# A nanobody against the strand surface of a DUF4440 protein

The surface this nanobody covers is made mostly of beta strands, with hydrophobic side chains lying among charged ones. It belongs to a DUF4440 domain-containing protein from Gammaproteobacteria. All structures and outcomes here come from a structure prediction model, and real binding could differ.

Target sequence: MSDLSDIKKTREHWYTAYFQGDTDVLQKIEASDFYVTSPKGKEDRVTRYDTIKQAMEKGKWFKTSITLEEDALEYLLNDRKAMVLGHGRTIENGAPLLEMAFEEKWVKSKSGWQVQALHLNKVS

Starting nanobody: EVQLVESGGGLVQAGGSLRLSCVASGIDISTRVMAWYRQPPGNERDWVATIHDDDEFYADSVKGRFTVSRDNAKNTLYLQMNSLEPEDTATYYCWDHLNKIWGQGTLVTVSS

Here is the predicted structure of the unmutated complex.
Amino acid sequence: MSDLSDIKKTREHWYTAYFQGDTDVLQKIEASDFYVTSPKGKEDRVTRYDTIKQAMEKGKWFKTSITLEEDALEYLLNDRKAMVLGHGRTIENGAPLLEMAFEEKWVKSKSGWQVQALHLNKVS
Amino acid sequence: EVQLVESGGGLVQAGGSLRLSCVASGIDISTRVMAWYRQPPGNERDWVATIHDDDEFYADSVKGRFTVSRDNAKNTLYLQMNSLEPEDTATYYCWDHLNKIWGQGTLVTVSS
């Protein structure tokens, strides 16, 4: 299976785990030094998982009707790293909720491809 | 306001070298995915190179000849172009994908 095919498959699993709030699966896919940046700032992996767990306990994590649409996807690969660049939107009950530009950095490890960074910006 | 300003273009003979600069303001390029694109005369913009942290990505047509780099203290992105060929003739642009900001471009002409 090609590196591109592996990344695409793992990205699907990654998004599914995120919207389900499955931090055990996220921990396997996200690198140990994984971080997210957004207009609100930088968030490390520990803070991210604590936030997800607390929201899940309160029943405030994403509803089952949330999906993600993506367009303008671009994959850049070298021997051990990849970038996924694109534009996406969350869909709730058939309507767009939030539109974002995103950049992901992926790293090939012994256990497979892991995501190392996610950069988000709101699209106006 | 984010601005990207390219410089360093010019006329060069085949086999020669140039270094392009892209000075950024309004963003900190040390945390950004920054890219170089080029637009040959009468053609669409083509991807050339991308850098994030210390990871570099190159189009096949420039791999081994071009090097993307940055100087975080100067908030400046570079493109070192070696072994230039007439096919490298283009206006070169700096790009910040996340903010969707292009620079104004700098023209590189490679003569045979």

Residues are numbered sequentially along each chain, without an antibody numbering scheme. Mutations are always in the binder. Each variant is built on and compared with the reference, the best design up to that point.

## CDR1 and CDR2 around the target's E103

Q: Binder V33, in CDR1, rests against the target's E103. What does V33R do?

A: The modelled interface deteriorates sharply, and no reliable pose emerges. Arginine could in principle pair with the glutamate, but it is probably too long for the space valine occupies.

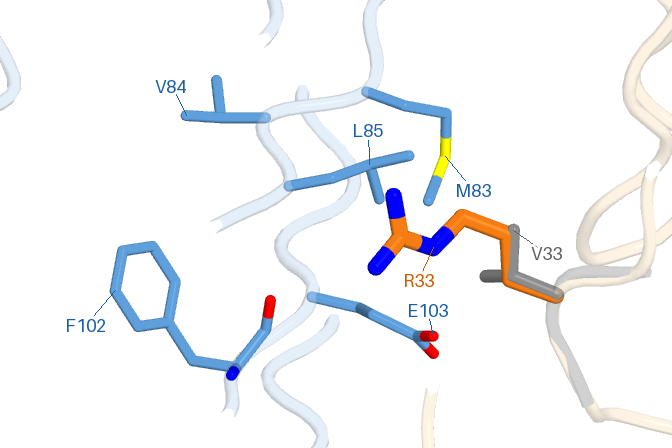
V33R laid onto the earlier pose near target M83, L85 and E103, with the old side chain gray, the new one orange and target residues blue. The close-ups each come from a single predicted structure, whose polar contacts are dashed; a bond that most other predictions lack is treated as absent in the text.

Q: Binder H52, in CDR2, lies against the target's M83 and K105 and hydrogen-bonds to K105 and H119. How does H52R fare?

A: It comes out about level in the prediction and is not kept. Arginine retains M83 and H119 and forms a salt bridge with target E103. However, binder R32 loses its bridge to E103 and binder D53 its bridge to K105, so gains and losses may cancel.

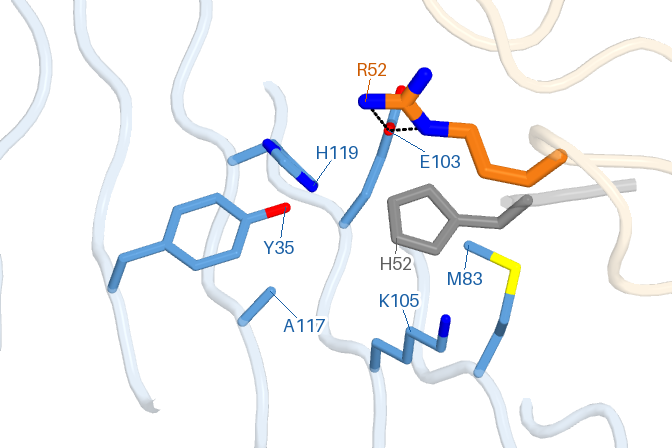
H52R beside target M83, E103, K105 and H119.

Q: What happens with R32K, at the CDR1 arginine that pairs with the target's E103?

A: The modelled interface is essentially unchanged, and the reference stays. Lysine makes no lasting contact with the target, which suggests that the original salt bridge contributes little.

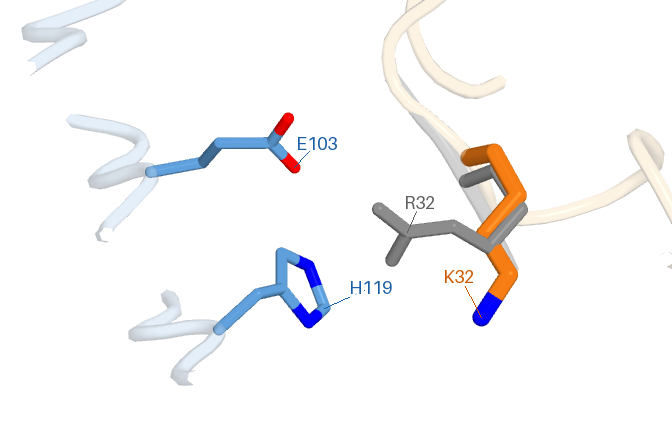
R32K near target E103 and H119.

## CDR2 around the target's K81 and M83

Q: Binder D55 leans on the target's K81 and forms salt bridges with K81 and K105. What is the effect of D55I?

A: This variant falls far behind in the prediction, with no dependable pose. Isoleucine gives up both charge pairs and presumably lacks the shape to make up for them.

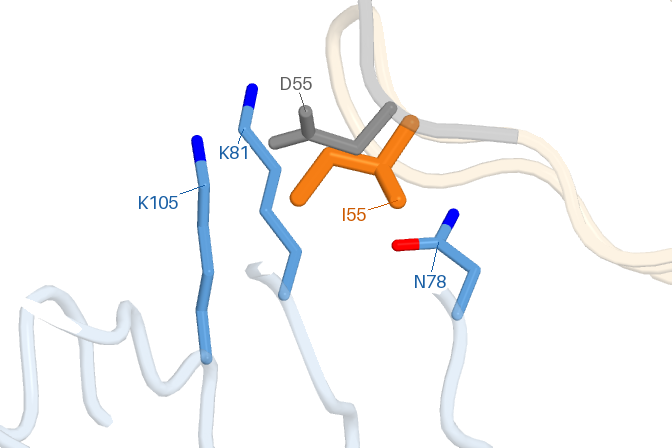
D55I near target N78, K81 and K105.

Q: And D55T, which puts a small polar side chain in place of the same lysine-paired aspartate?

A: The modelled interface deteriorates. Threonine hydrogen-bonds to both target lysines, but a neutral hydroxyl is probably a weaker partner than a carboxylate. Binder R32 also loses its bridge to target E103, and binder H52 its hydrogen bond to K105.

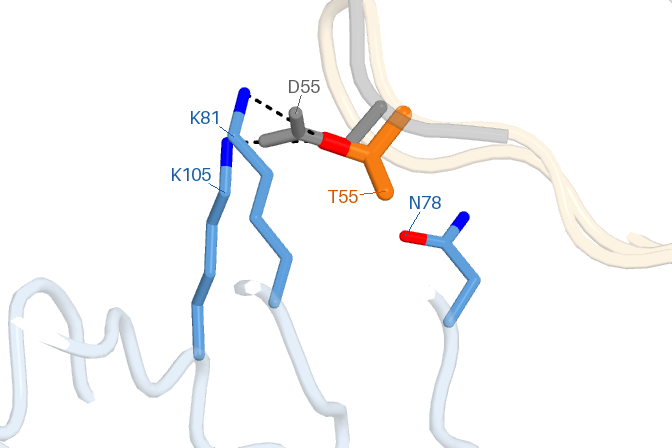
D55T near target N78, K81 and K105.

Q: What about D55W, which replaces that aspartate and its two salt bridges with a large aromatic ring?

A: The modelled interface improves greatly, and this becomes the reference. Tryptophan spreads over the target's K81, M83, K105, W106 and V107, while binder V33 gains target L85. The bridge from binder R32 to E103 and the hydrogen bond from binder H52 to H119 disappear. Lysines have long hydrocarbon stems, and a broad ring covering them and their neighbours seems to outweigh the lost charge pairs. Given the isoleucine result, hydrophobicity alone appears insufficient.

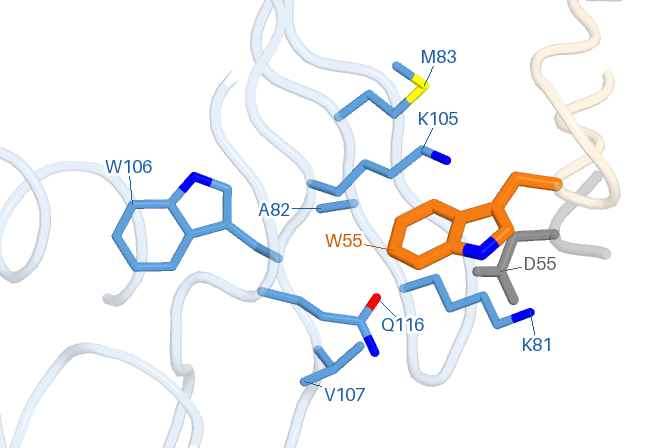
D55W with target K81, M83, K105, W106 and V107.

Q: Binder F57 sits on the target's L76, L77, K81, A82 and M83. How does F57N compare?

A: It comes out far behind, and the prediction finds no convincing pose. A small amide probably cannot cover this largely hydrophobic patch.

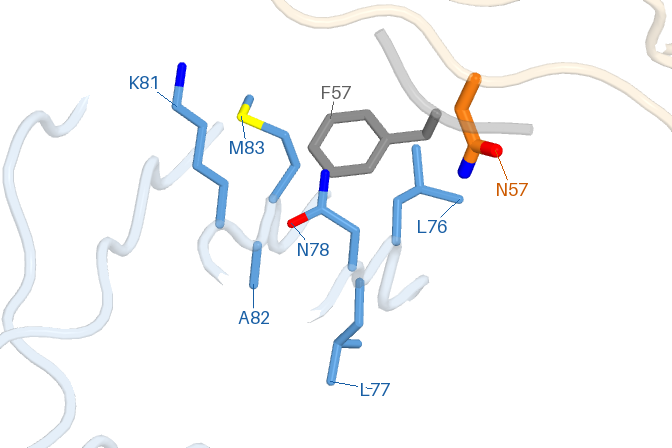
F57N near target L76, L77, K81, A82 and M83.

## CDR2 and its neighbouring loops

Q: Binder M34 has no stable target contact, D53 pairs with target K105, W55 covers the patch from K81 to V107, and L98 in CDR3 touches target N121. What comes of M34L/D53R/W55D/L98T?

A: The prediction is roughly a tie, so the reference stands. L34 still makes no steady contact, R53 hydrogen-bonds to target H119, and D55 regains both lysine bridges. T98 touches target A101 and forms a backbone hydrogen bond with H87. These contacts may compensate for the missing tryptophan, but no single mutation can be credited.

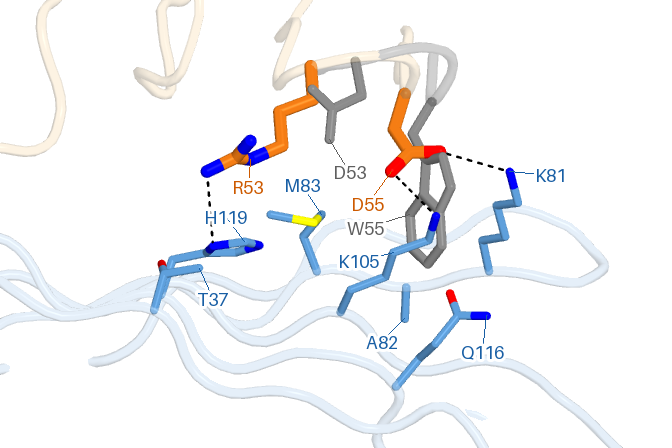
W55D and D53R near target K81, M83, K105 and H119.

Q: With W55 present, binder H52 touches the target's M83 and K105 and hydrogen-bonds to K105. What does H52R do in this setting?

A: It comes out ahead in the prediction and is carried forward. Arginine lies against target M83 and H119, hydrogen-bonds to H119 and forms a salt bridge with E103. This time binder R32 has no bridge left to lose, and binder D53 keeps its own, which may explain why a previously neutral mutation now helps.

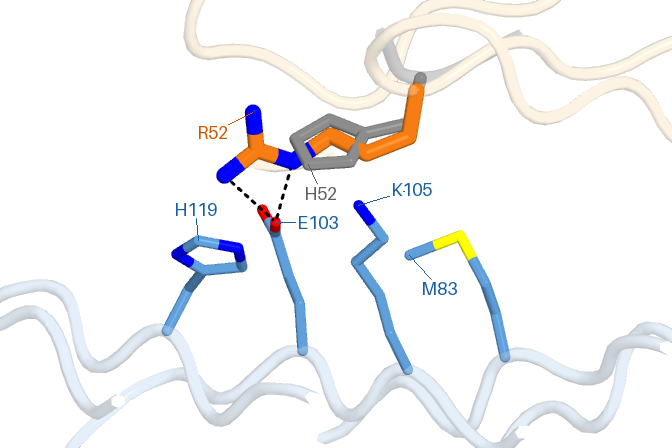
H52R with target M83, E103, K105 and H119.

Q: F57Y adds a hydroxyl to the binder ring that covers the target's L76, L77, K81, A82 and M83. What follows?

A: The modelled interface deteriorates markedly. Tyrosine holds on to L76, L77 and M83 but loses K81 and A82. The site may have no room for the hydroxyl, forcing the ring to shift.

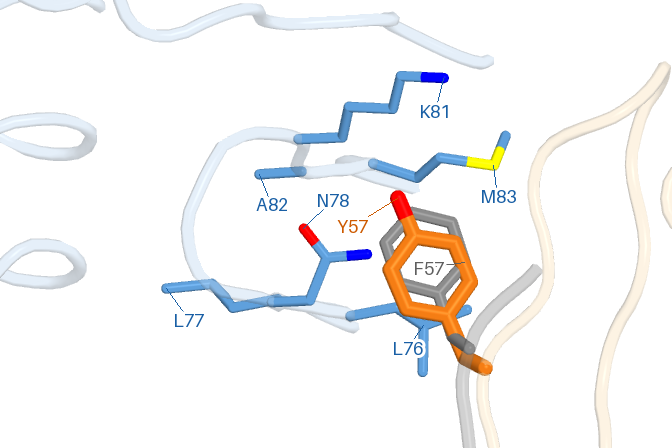
F57Y near target L76, L77, K81, A82 and M83.

## CDR3 and CDR2 across the strands

Q: Binder D53 pairs with target K105. In CDR3, H97 touches target L85, L98 touches N121, and N99 has no consistent partner. How does D53E/H97F/L98T/N99F fare?

A: The modelled interface improves, making this the new reference. E53 keeps the K105 bridge, and F97 lies across the target's L85, G86, H87 and E103. Both F97 and T98 form backbone hydrogen bonds with H87. T98 also touches target A101, F99 reaches V123, and binder K100 settles against H87. Binder R52 now sits near the like-charged K105. The broader CDR3 contact plausibly explains the gain, though it belongs to the mutations as a group.

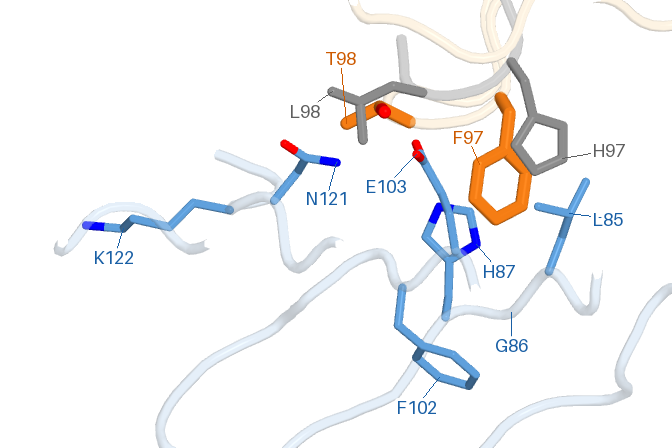
H97F and L98T near target L85, G86, H87 and E103.

Q: Binder T50 touches target L76, R52 bonds to E103 and H119, W55 covers the lysine patch, and K100 rests on H87. What is the result of T50I/R52H/W55M/K100S?

A: The variant lands far behind in the prediction. I50 still touches L76, but H52 has neither of arginine's polar bonds, M55 misses target W106 and V107, and S100 loses H87. Both CDR3 backbone bonds to H87 also go, and a new bridge from binder D54 to K105 does not rescue the design. Giving up R52 and W55 is a likely cause, though the effects cannot be separated.

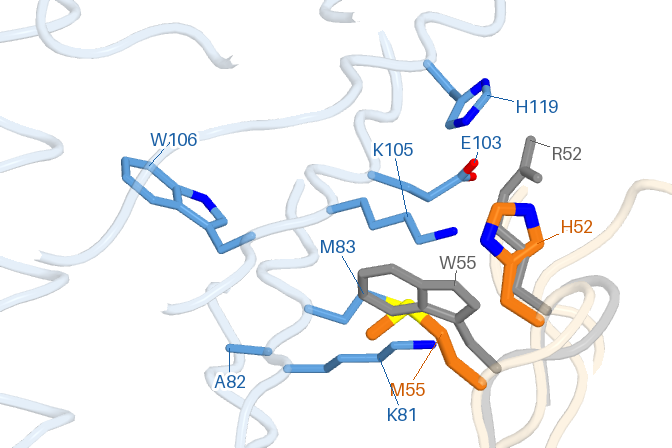
W55M and R52H near target K81, M83, E103, K105 and H119.

Q: F57I keeps a hydrophobic side chain where the binder meets the target's L76, L77, K81, A82 and M83, but removes the ring. How does it do?

A: A large deterioration of the modelled interface follows. Isoleucine touches L77, N78, K81 and A82 but loses L76 and M83. Nearby, binder R52 loses target M83, E53 its bridge to K105, and W55 its contact with V107. Phenylalanine's flat shape seems to help seat the whole loop.

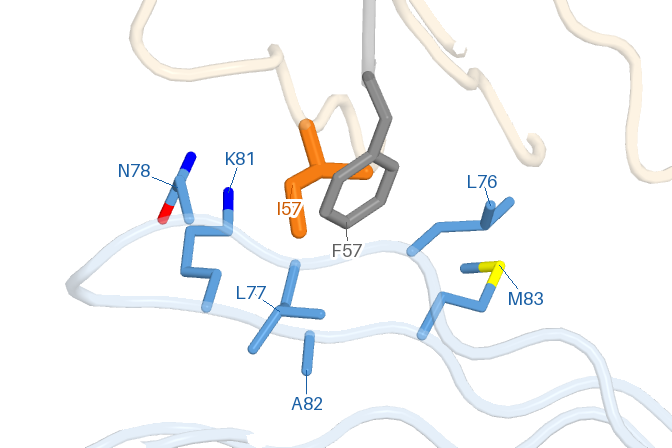
F57I near target L76, L77, N78, K81, A82 and M83.

Q: Binder F97 spans the target's L85, G86, H87 and E103. What happens when F97G removes its side chain?

A: The design comes out well behind, by a wide margin in the prediction. Glycine only grazes H87, and the backbone bond from this position is gone. The ring probably both covers the strand and steadies CDR3, whereas glycine adds flexibility.

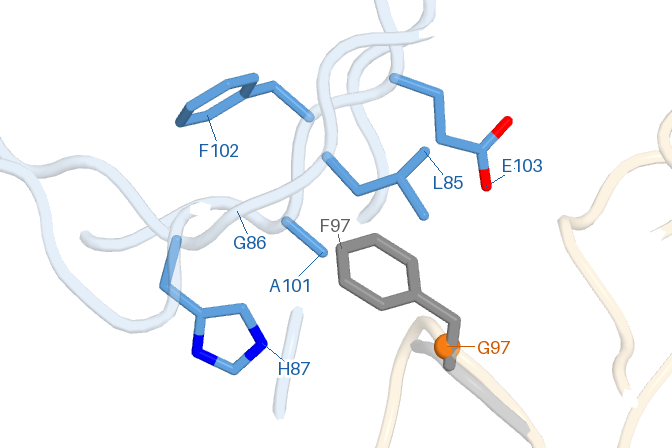
F97G near target L85, G86, H87 and E103.

Q: Binder R52 pairs with target E103, E56 brushes N78, F57 covers the patch around L76, and F97 the one around L85. What does R52G/E56D/F57W/F97I do?

A: The modelled interface deteriorates severely, leaving no trustworthy pose and so no contacts to explain the result. Three well-connected side chains change at once, and any of them could be responsible.

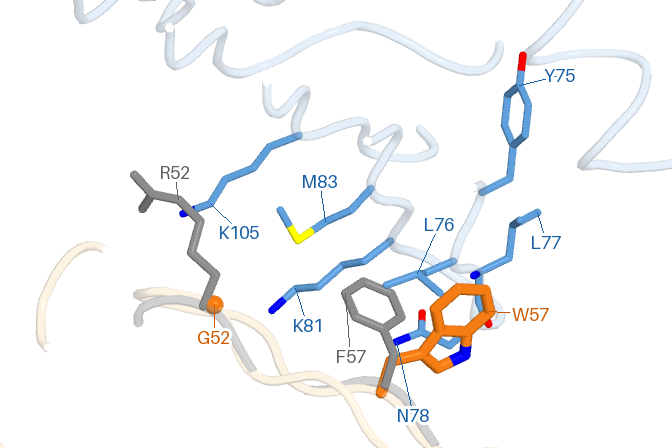
F57W and R52G laid onto the earlier pose near target L76, L77, K81, M83 and K105.

Q: How does F97T compare, with a small branched side chain replacing the ring on the target's L85, G86, H87 and E103?

A: It comes out behind in the prediction, though less so than glycine. Threonine makes only light contact with L85 and H87, while binder K100 gains a salt bridge with target D71. That bridge and the remaining side chain may soften the loss of the ring.

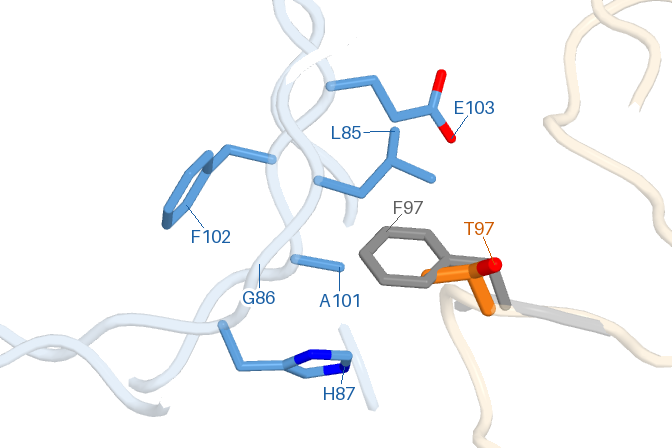
F97T near target L85, G86, H87 and E103.

Q: Binder V33 touches target L85 and E103, T50 touches L76, R52 bonds to E103 and H119, and K100 lies on H87. What comes of V33I/T50S/R52S/K100S?

A: The modelled interface deteriorates heavily. I33 adds target M83, but S50 and S100 scarcely reach their partners. S52 loses H119 and has only a hydrogen bond to E103 in place of the salt bridge. Both CDR3 backbone bonds to H87 vanish. The shorter side chains probably leave gaps, although no one mutation can be blamed.

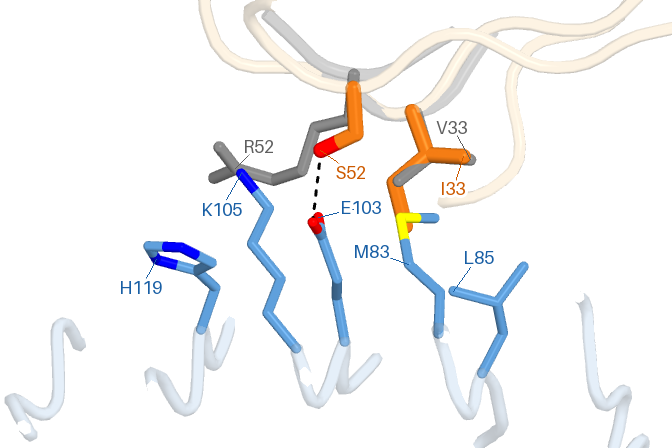
R52S and V33I near target M83, L85, E103 and H119.

## The whole interface

The best design overall carries H52R/D53E/D55W/H97F/L98T/N99F. It comes out far ahead of the starting nanobody in the prediction, with a confidently modelled interface.

Final nanobody: EVQLVESGGGLVQAGGSLRLSCVASGIDISTRVMAWYRQPPGNERDWVATIREDWEFYADSVKGRFTVSRDNAKNTLYLQMNSLEPEDTATYYCWDFTFKIWGQGTLVTVSS

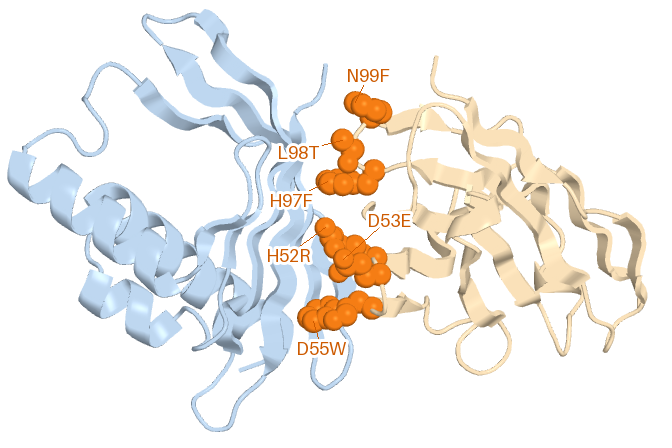
The final complex, with the target pale blue, the binder pale orange and side chains that differ from the start shown as orange spheres.

The predictions favor three aromatic side chains on the binder, laid across the target's strands. Position 55 does best with tryptophan over target K81, M83, K105, W106 and V107. Position 57 calls specifically for phenylalanine on L76, L77, K81, A82 and M83. At position 97, phenylalanine over L85, G86 and H87 beats the small replacements tried.

With W55 in place, the predictions also favor arginine at binder position 52, reaching target E103 and H119. Supporting contacts come from binder V33 on L85 and E103, W47 and T50 on L76, and an acidic residue at 53 paired with K105. Binder T98, F99 and K100 extend the interface to target H87, A101 and V123, though their individual worth is untested.

The changes to avoid, by these predictions, are arginine at binder position 33, isoleucine or threonine at 55, asparagine, isoleucine or even tyrosine at 57, and glycine or threonine at 97. On this surface, a well-fitting ring appears to count for more than pairing every charge.